# Mutating a nanobody against a Bacteroidales nucleotidyltransferase domain protein

The target is a polymerase beta nucleotidyltransferase domain-containing protein from Bacteroidales.

Target sequence: MVGNTSTRLGLTSRHQEIIDRIFSQYPHVEEAIVFGSRAKGNHKPGSDIDIAIKGSALTREDICSLAGAFEESLLPFFVDLLAYSSISNPELKAHIDRVGITIYKQ

Starting nanobody, numbered sequentially along the chain: EVQLVESGGGLVQPGGSLRLSCAASGFTLSFYRTSWVRQAPGKGLEWIGHITYFPSPYYNPSLKSLVTISRDNSKNTLYLQMNSLRAEDTATYYCARNDIDSPRPKYWGQGTTVTVSS

In silico complex, binder last:
């Protein structure tokens, strides 16, 4: 039941519907993982949502196109995207592995 | 020790342009979300924009046409380019850094003052 997970992340069912619709249009996106303050549960209303994207065929063009789609959406907060495979900051990678919460999976 | 030092402020005429710098030390700038924020005299803090882990900046919609945020990783420096300045842009300008798991900036510079006046 993703509704309880979405509530922990400060997301309404409408927010989740928008997120699902956008990700579903990108077949190379295998998994989307929320990290940062929302995953830790210490976010403020209106905080950005940080999302790491996994996919063996995921391209830079996919990430750029996704960022544009989220920017033009009705979500009331910014969506910060990055490709998990491109993470060079070991502290960030460890954080995602430890506390990341999956919000989309094919 | 984490430090952020803003520079480049000063007096500029209306319609002018100015580029502010934020030199970061004690951490790698590209590893963290960093922001520009300003405070006009007697007003609250106003978020200008931030740059994320992906190097695409996000902007306050009301300021988007007037400002550009960029980052030079080789100099560990964040920049704010401001154009078409007006008297209402008079403020102290700060750069700030979040921790990875924090929704609010934790580290702040001391600020640099921009005065837009004839």
């Amino acid at each position: 039941m993703v509704g309880n997970t979405s509530t922990r992340l400060g997301l309404t069912s409408r927010h989740q519907e928008i997120i699902d619709r956008i990700f579903s249009q990108y077949p190379h996106v295998e998994e989307a993982i929320v990290f940062g303050s929302r995953a830790k549960g210490n976010h403020k209303p209106g905080s950005d949502i940080d999302i790491a994207i996994k996919g063996s065929a995921l391209t830079r063009e996919d990430i750029c196109s996704l960022a544009g789609a989220f920017e033009e959406s009705l979500l009331p907060f910014f969506v910060d995207l990055l490709a998990y495979s491109s993470i060079s900051n070991p502290e960030l990678k460890a954080h995602i592995d430890r506390v990341g919460i999956t919000i989309y999976k094919q | 020790e984490v430090q952020l030092v803003e520079s480049g402020g000063g007096l500029v005429q209306p319609g002018g342009s100015l580029r502010l710098s934020c030199a970061a030390s004690g951490f790698t700038l590209s590893f963290y979300r960093t922001s520009w924020v300003r405070q006009a005299p007697g007003k609250g803090l106003e978020w200008i924009g931030h740059i994320t882990y992906f190097p695409s900046p996000y902007y306050n919609p009301s300021l988007k046409s007037l400002v550009t945020i960029s980052r030079d990783n080789s100099k560990n420096t964040l920049y704010l380019q401001m154009n078409s300045l007006r008297a209402e842009d008079t403020a102290t300008y700060y750069c700030a850094r979040n921790d990875i798991d924090s929704p609010r900036p934790k580290y702040w510079g001391q600020g640099t003052t921009v005065t837009v006046s004839s």

Every structure and every effect on binding described here is a computed prediction, not a measurement.

## Ser102 to Asn

Q: Is the mutant with Ser102 to Asn, in the nanobody's CDR3, predicted to bind better or worse than the starting design?

A: Neither; predicted binding is about the same. One small polar side chain replaces another, and since neither version can be placed reliably on the target, there are no contacts to compare. The starting design remains the parent, the best design so far on which each new mutant is built.

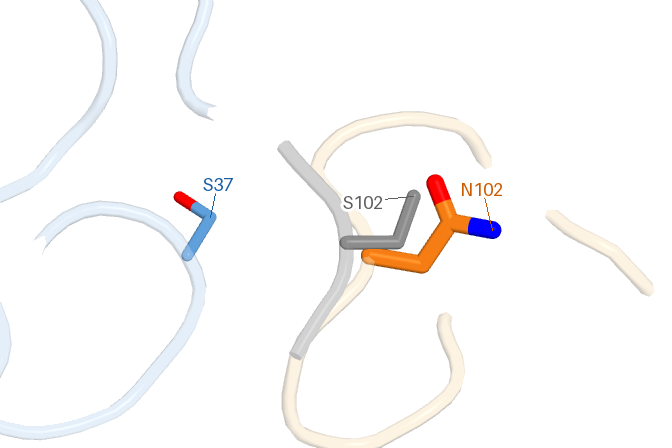
Ser102 to Asn near target Ser37, with the old side chain in gray, the new one in orange and the target in blue. Here and below, any dashes link polar atoms that lie close in one sampled model; the description keeps to bonds found in a majority of the models.

## Phe31 to Thr

Q: Does Phe31 to Thr, in CDR1, enhance predicted binding?

A: No, it reduces predicted binding. A broad aromatic ring gives way to a short, branched side chain with a hydroxyl. The binding mode is uncertain both before and after, so contacts cannot explain the decline. The parent keeps Phe31.

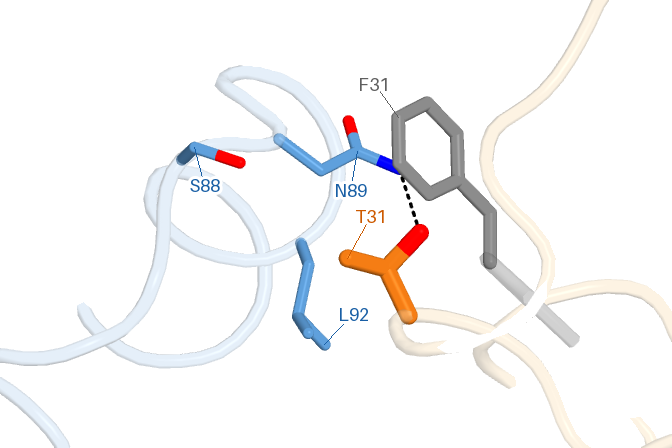
Phe31 to Thr, with target Ser88, Asn89 and Leu92.

## Ser56 to Tyr

Q: Is Ser56 to Tyr, in CDR2, expected to be a gain-of-affinity mutation?

A: Yes, predicted affinity improves. The parent has no dependable position on the target, whereas the mutant settles with Tyr56 against Ala67 in a target helix. Alanine leaves a shallow, nonpolar surface, which a ring can probably cover much better than serine can. This mutant becomes the parent.

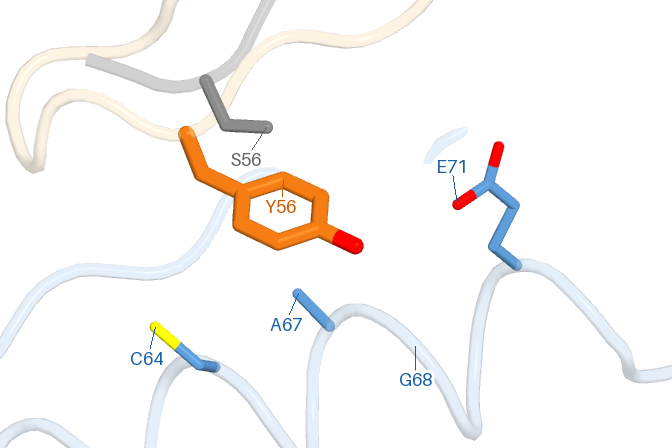
Ser56 to Tyr, with target Cys64, Ala67, Gly68 and Glu71.

## Ile100 to Tyr

Q: Does Ile100 to Tyr, in CDR3, make the modelled nanobody stickier to the target?

A: No, it is predicted to be about equally sticky. Ile100 rests against Glu91, Leu92 and His95 on a target helix. Tyrosine keeps the contacts with Leu92 and His95 but loses the one with Glu91. This patch seems to accept either a branched aliphatic group or a ring, with no reward for extra size. Ile100 stays.

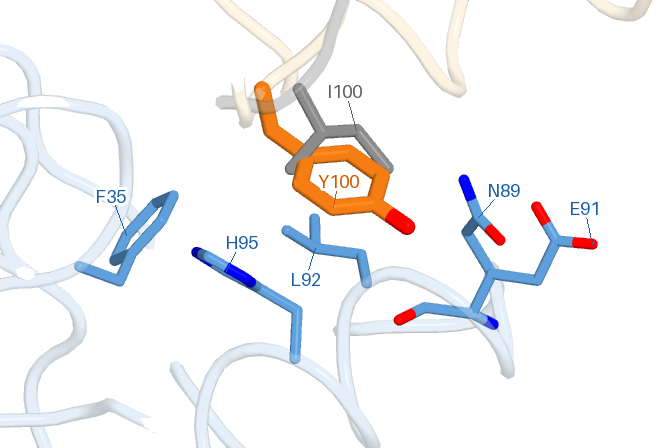
Ile100 to Tyr, with target Phe35, Glu91, Leu92 and His95.

## Pro55 to Asn

Q: Could Pro55 to Asn, in CDR2, boost binding?

A: No, binding is expected to stay level. Pro55 only grazes target Arg60, and asparagine finds no consistent partner. With so little contact at stake, trading a rigid ring for a polar amide apparently matters little. The parent keeps Pro55.

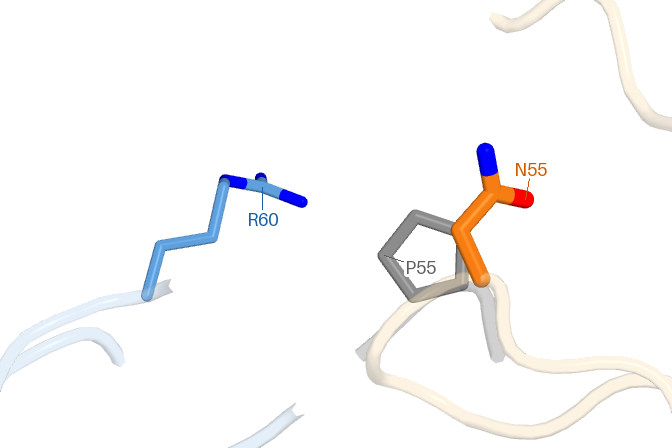
Pro55 to Asn, with target Arg60.

## Phe54 to Glu and Ile100 to His

Q: Would a mutant combining Phe54 to Glu in CDR2 with Ile100 to His in CDR3 bind better or worse than the parent?

A: Far worse, by prediction. In the parent, Phe54 lies against target Arg60, Ile63 and Cys64, while Ile100 covers target Glu91, Leu92 and His95. The mutant no longer docks convincingly. Putting a charge on one helical patch and a polar ring on the other probably sacrifices hydrophobic packing, though the two effects cannot be separated. Neither mutation is kept.

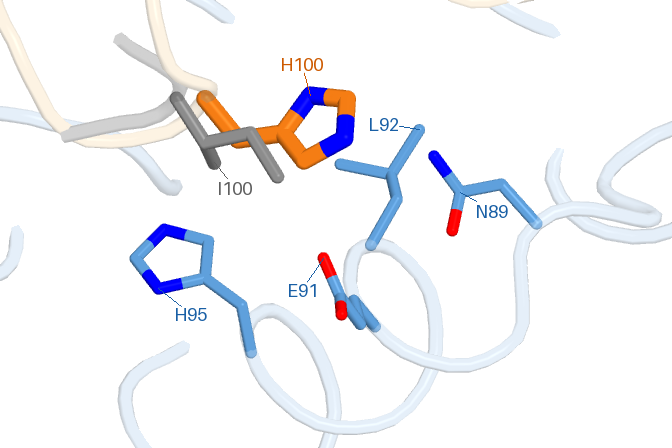
Ile100 to His, with target Asn89, Glu91, Leu92 and His95.

## Phe31 to Ser and Arg104 to Asp

Q: Does pairing Phe31 to Ser in CDR1 with Arg104 to Asp in CDR3 enhance predicted binding?

A: Yes, predicted binding is enhanced. Arg104 holds a positive charge close to target Lys44, whereas Asp104 sits against that lysine and forms a salt bridge. Phe31 touches target Ser88 and Asn89, and the smaller Ser31 touches only Asn89.

Elsewhere, nanobody Arg33, Tyr53 and Tyr56 gain packing against target Asp48, Asp80 and Glu71, respectively, while nanobody His50 loses its hydrogen bond to target Asp80. Turning repulsion into attraction is a plausible source of the gain, but neither mutation is tested alone. Both pass into the new parent.

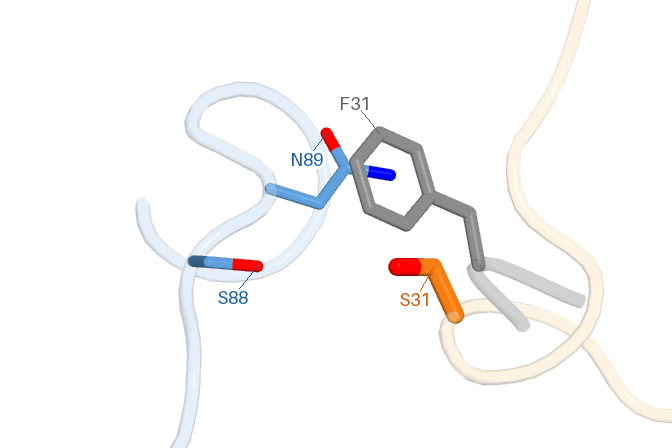
Phe31 to Ser, with target Ser88 and Asn89.

## Tyr53 to Trp and Pro103 to Leu

Q: Do Tyr53 to Trp in CDR2 and Pro103 to Leu in CDR3 add up to a predicted gain in affinity?

A: No, computed affinity falls sharply. Trp53 touches the same target residues as tyrosine: Phe35, Asp80 and Leu82. Pro103 lies against target Ser37, His43 and Lys44, but Leu103 meets Ser47 and Asp48 instead.

Nanobody Arg33 also loses its packing and salt bridge with target Asp48, and nanobody Asp101 loses its backbone hydrogen bond to target Asn42, although nanobody His50 regains its bond to target Asp80. Removing the proline may reshape CDR3, or the larger ring may displace its neighbors. The pair is dropped.

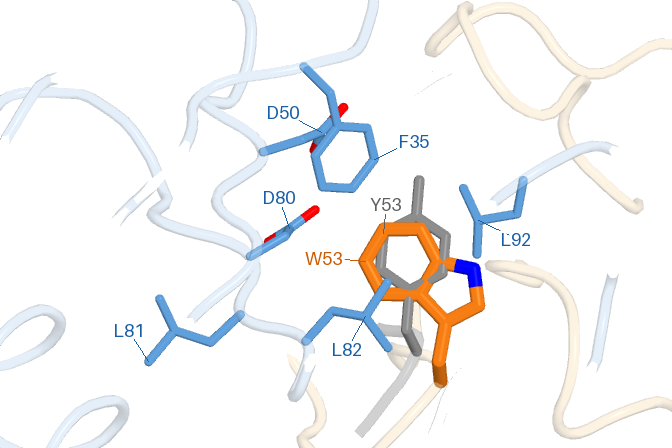
Tyr53 to Trp, with target Phe35, Asp50, Asp80 and Leu82.

## Asp101 to Trp

Q: Does Asp101 to Trp, in CDR3, make the nanobody stickier in the prediction?

A: No, it is predicted to be less sticky. Asp101 rests on target Lys40 and forms a salt bridge with it. Tryptophan still touches Lys40, keeps the backbone hydrogen bond to target Asn42 and adds contacts with target Gly36 and His95, but it has no charge to pair with the lysine. The extra surface apparently fails to repay the lost bridge or the cost of fitting a bulky ring. The parent is unchanged.

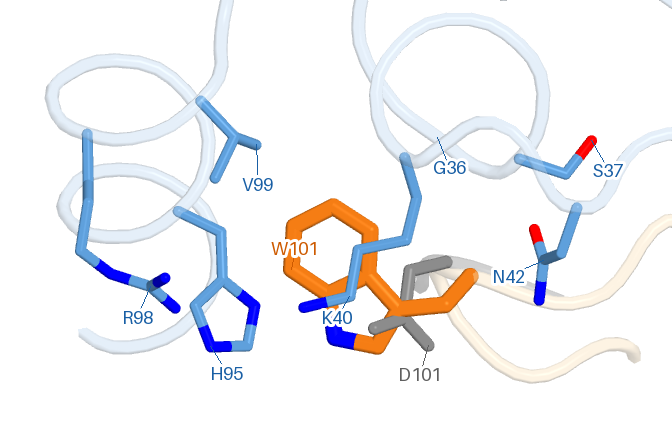
Asp101 to Trp, with target Gly36, Lys40, Asn42 and His95.

## Arg33 to Gly

Q: Could Arg33 to Gly, in CDR1, strengthen the nanobody's hold?

A: No, the hold is expected to weaken greatly. Arg33 forms salt bridges with a cluster of target aspartates, Asp48, Asp50 and Asp80, while glycine makes no lasting contact. Nanobody His50 picks up a hydrogen bond to Asp80, but that seems a poor substitute for a positive charge in so acidic a site. Arg33 stays.

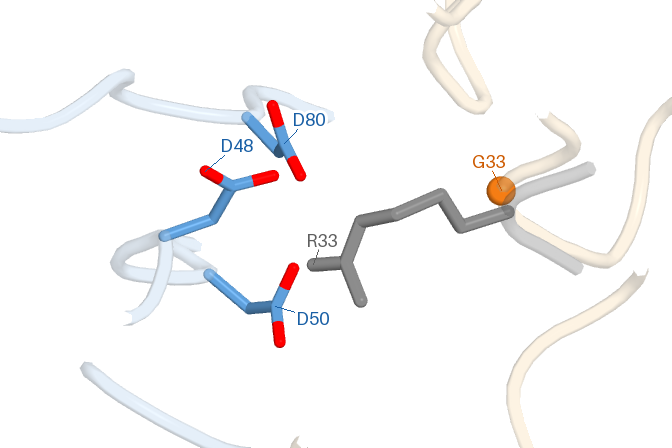
Arg33 to Gly, with target Asp48, Asp50 and Asp80.

## Tyr53 to Lys

Q: Would the Tyr53 to Lys mutant bind better or worse than the parent?

A: It is predicted to bind far worse. The CDR2 tyrosine nestles against target Phe35, Asp80 and Leu82, and with lysine no reliable complex emerges. A positive charge might look suitable beside an aspartate, but a flexible, charged chain probably cannot replace a flat ring against phenylalanine and leucine. The parent keeps Tyr53.

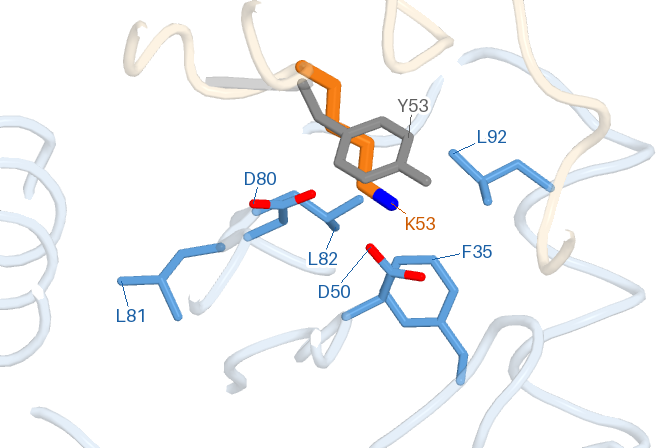
Tyr53 to Lys, overlaid on the parent's pose, with target Phe35, Asp50, Asp80 and Leu82.

## Thr52 to Ala and Tyr56 to Phe

Q: Do Thr52 to Ala and Tyr56 to Phe, both in CDR2, enhance computed binding?

A: Yes, computed binding improves. Ala52 touches target Asp80, as threonine does. Phe56 gives up tyrosine's hydrogen bond to target Glu71, yet still lies against Ala67 and Glu71 and now meets Gly68 too. Nanobody His50 gains a hydrogen bond to target Asp80, and nanobody Tyr53 gains contact with target Leu81.

Trimming these side chains may let CDR2 sit more snugly against the target's helix and strand, though the credit cannot be divided between them. The double mutant becomes the parent.

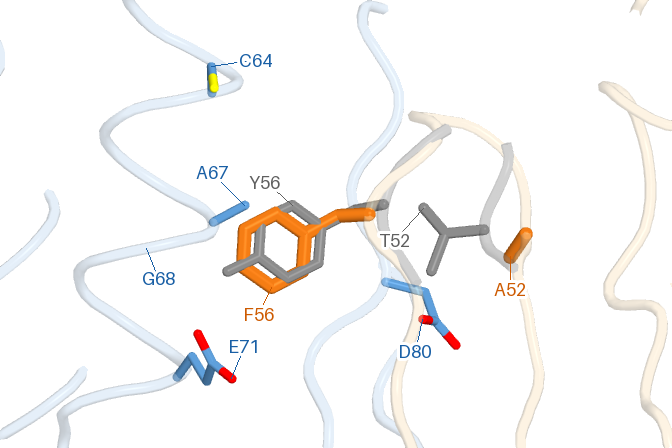
Thr52 to Ala and Tyr56 to Phe, with target Ala67, Gly68, Glu71 and Asp80.

## Asp101 to Thr

Q: Is Asp101 to Thr, in CDR3, predicted to be a gain-of-affinity mutation?

A: Yes, predicted affinity rises. Threonine loses the salt bridge to target Lys40 but still leans on that residue, keeps the backbone hydrogen bond to target Asn42 and adds contact with target Gly36. The bridge is thus dispensable, which suggests that tryptophan's trouble here has more to do with size than with charge. Thr101 is carried forward.

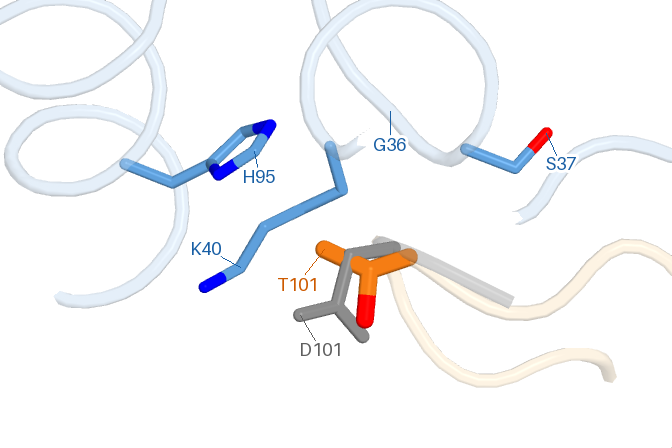
Asp101 to Thr, with target Gly36, Ser37, Lys40 and His95.

## Thr101 to Gln

Q: Does Thr101 to Gln make the modelled nanobody stickier?

A: No, it is predicted to be less sticky. Glutamine preserves the contact with target Lys40 and the backbone bond to target Asn42, but leaves Gly36 and reaches toward His95. Tryptophan also extends to that target histidine and also falls behind its parent, so a compact side chain seems to fit this spot best. Thr101 stays.

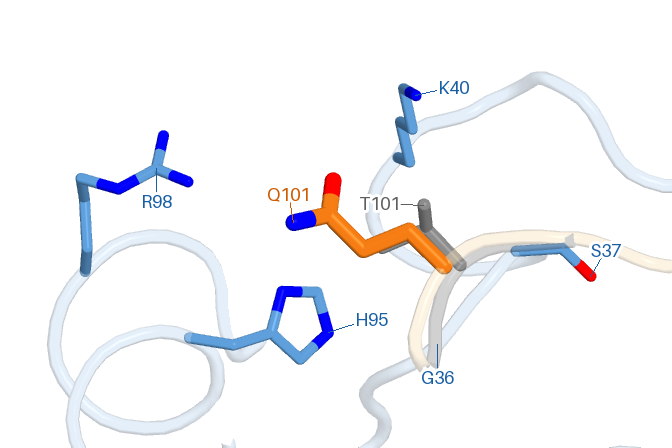
Thr101 to Gln, with target Gly36, Lys40, His95 and Arg98.

## Ala52 to Arg

Q: Could Ala52 to Arg, in CDR2, boost binding?

A: No, binding is expected to drop steeply. Ala52 sits directly against target Asp80, and the arginine mutant has no trustworthy placement. Although the charges are complementary, there is probably too little room where alanine and threonine fit, and nanobody Arg33 already pairs with that aspartate. The parent keeps Ala52.

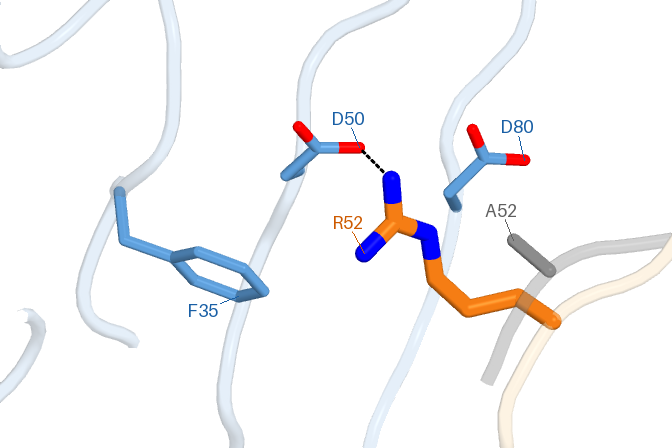
Ala52 to Arg, with target Phe35, Asp50 and Asp80.

## Tyr32 to Arg and Tyr53 to Phe

Q: Would a mutant with Tyr32 to Arg in CDR1 and Tyr53 to Phe in CDR2 bind better or worse than the parent?

A: Far worse, according to the prediction. In this parent, Tyr32 hydrogen-bonds to target Asn89. Tyr53 hydrogen-bonds to target Asp50 while lying among Phe35, Asp50, Asp80, Leu81 and Leu82. The mutant's binding mode is unresolved. Phenylalanine lacks the hydroxyl for the Asp50 bond, and arginine changes both shape and charge beside Asn89, so either could be responsible. Neither is kept.

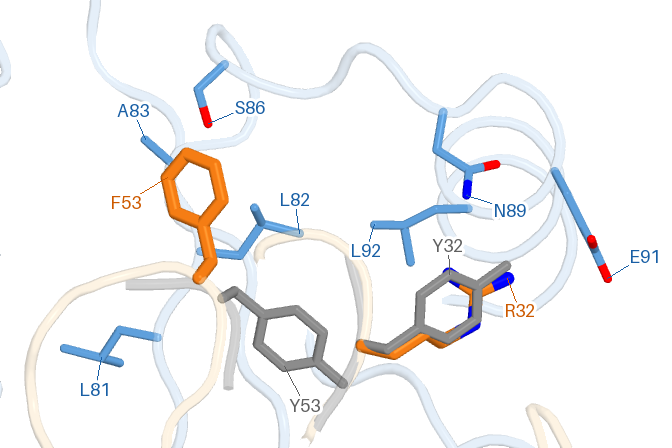
Tyr32 to Arg and Tyr53 to Phe, overlaid on the parent's pose, with target Leu81, Leu82, Asn89 and Glu91.

## Tyr53 to Leu and Tyr58 to Met

Q: Does combining Tyr53 to Leu with Tyr58 to Met, both in CDR2, enhance predicted binding?

A: No, it greatly reduces predicted binding. Tyr58 rests against target Glu71, Phe78 and Val79 and hydrogen-bonds to the Val79 backbone, much as Tyr53 combines packing with its bond to target Asp50. The mutant fails to settle into a credible complex. Leucine and methionine are hydrophobic but offer neither ring nor hydroxyl, which suggests that greasiness alone is insufficient at one or both sites. Both tyrosines stay.

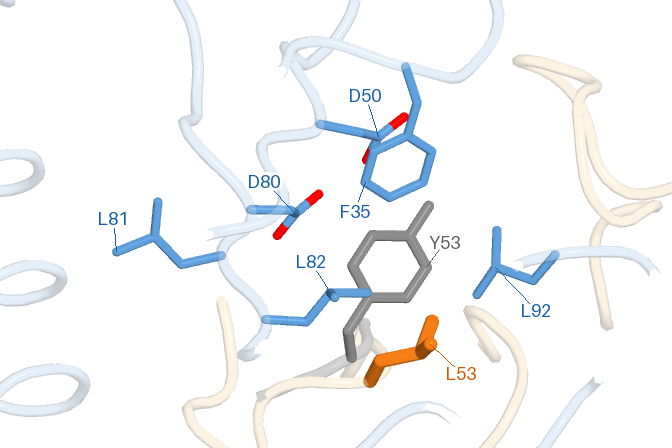
Tyr53 to Leu, with target Phe35, Asp50, Asp80, Leu81 and Leu82.

## Ser31 to Tyr and Thr34 to Val

Q: Are Ser31 to Tyr and Thr34 to Val, together in CDR1, expected to raise affinity?

A: No, predicted affinity decreases. Tyr31 keeps serine's contact with target Asn89 and adds a hydrogen bond to target Ser88, while nanobody Pro103 gains contacts with target Asn42 and His43. Nanobody position 34 has no persistent target partner in either form. These added contacts do not explain the decline, and either mutation may carry the cost. The parent is unchanged.

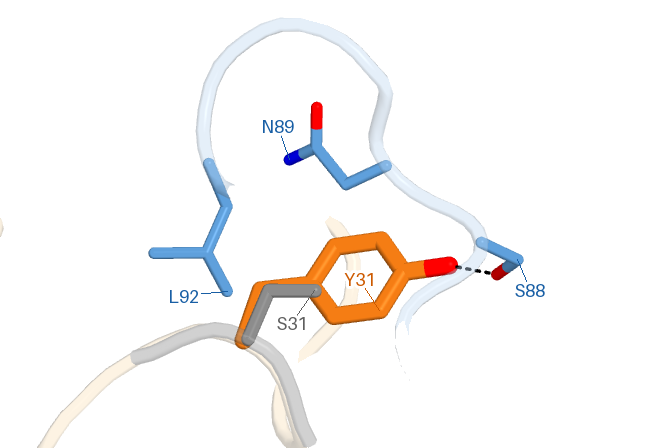
Ser31 to Tyr, with target Ser88, Asn89 and Leu92.

## Tyr32 to Asp and Arg33 to Phe

Q: Do Tyr32 to Asp and Arg33 to Phe, both in CDR1, make the modelled nanobody stickier?

A: No, it is predicted to be far less sticky. The mutations remove the side chains that hydrogen-bond to target Asn89 and bridge to target Asp48, Asp50 and Asp80, and the nanobody's position becomes uncertain. Losing a positive charge while adding a negative one probably suits this acidic surface poorly. That agrees with Arg33 to Gly, though the share due to Asp32 is unknown. Neither mutation is kept.

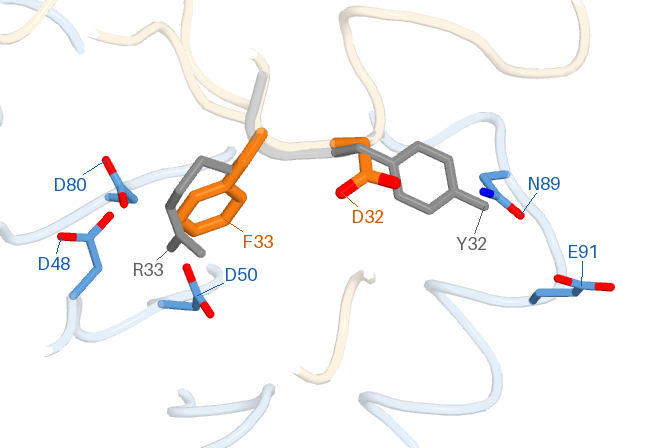
Tyr32 to Asp and Arg33 to Phe, with target Asp48, Asp50, Asp80 and Asn89.

## The best design and what the target favors

The best design is the parent that results from Asp101 to Thr. Relative to the start, it carries Phe31 to Ser, Thr52 to Ala, Ser56 to Phe, Asp101 to Thr and Arg104 to Asp. It is predicted to bind far better than the start, through a confidently modelled interface.

Final sequence: EVQLVESGGGLVQPGGSLRLSCAASGFTLSSYRTSWVRQAPGKGLEWIGHIAYFPFPYYNPSLKSLVTISRDNSKNTLYLQMNSLRAEDTATYYCARNDITSPDPKYWGQGTTVTVSS

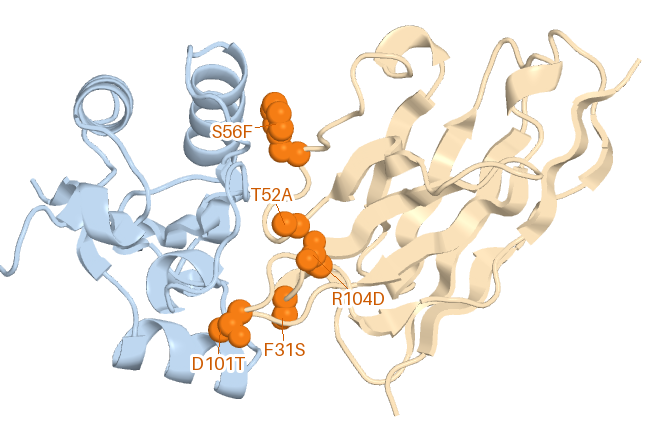
The final complex, with the target in pale blue, the nanobody in pale orange and the side chains that differ from the start as orange spheres.

The predictions favor a binder that matches the target's charges. Nanobody Arg33 engages the acidic cluster of Asp48, Asp50 and Asp80, supported by hydrogen bonds from nanobody His50. Nanobody Asp104 pairs with target Lys44, and framework Lys64 with target Glu71.

They also favor an aromatic CDR2. Tyr53 lies between target Phe35 and the strand bearing Leu82, with a hydrogen bond to Asp50. Phe54 and Phe56 cover the target's helical surface from Arg60 to Glu71. Tyr58 bonds to the backbone of target Val79 and joins framework Trp47 against target Phe78.

Around these, the preferred nanobody has a small residue at 52, a compact one such as threonine at 101, and isoleucine or tyrosine at 100 against target Leu92 and His95. It retains Pro103 beside target Ser37 and Lys44, and Ser31 and Tyr32 beside target Asn89, although the evidence for those three comes from paired mutations.

The predictions argue against removing Arg33, replacing Tyr53, or putting long side chains at 52 or 101. They also disfavor making nanobody positions 54 and 100 polar together. On this target, an extra contact or a nearby opposite charge appears to help only when the side chain also fits the space.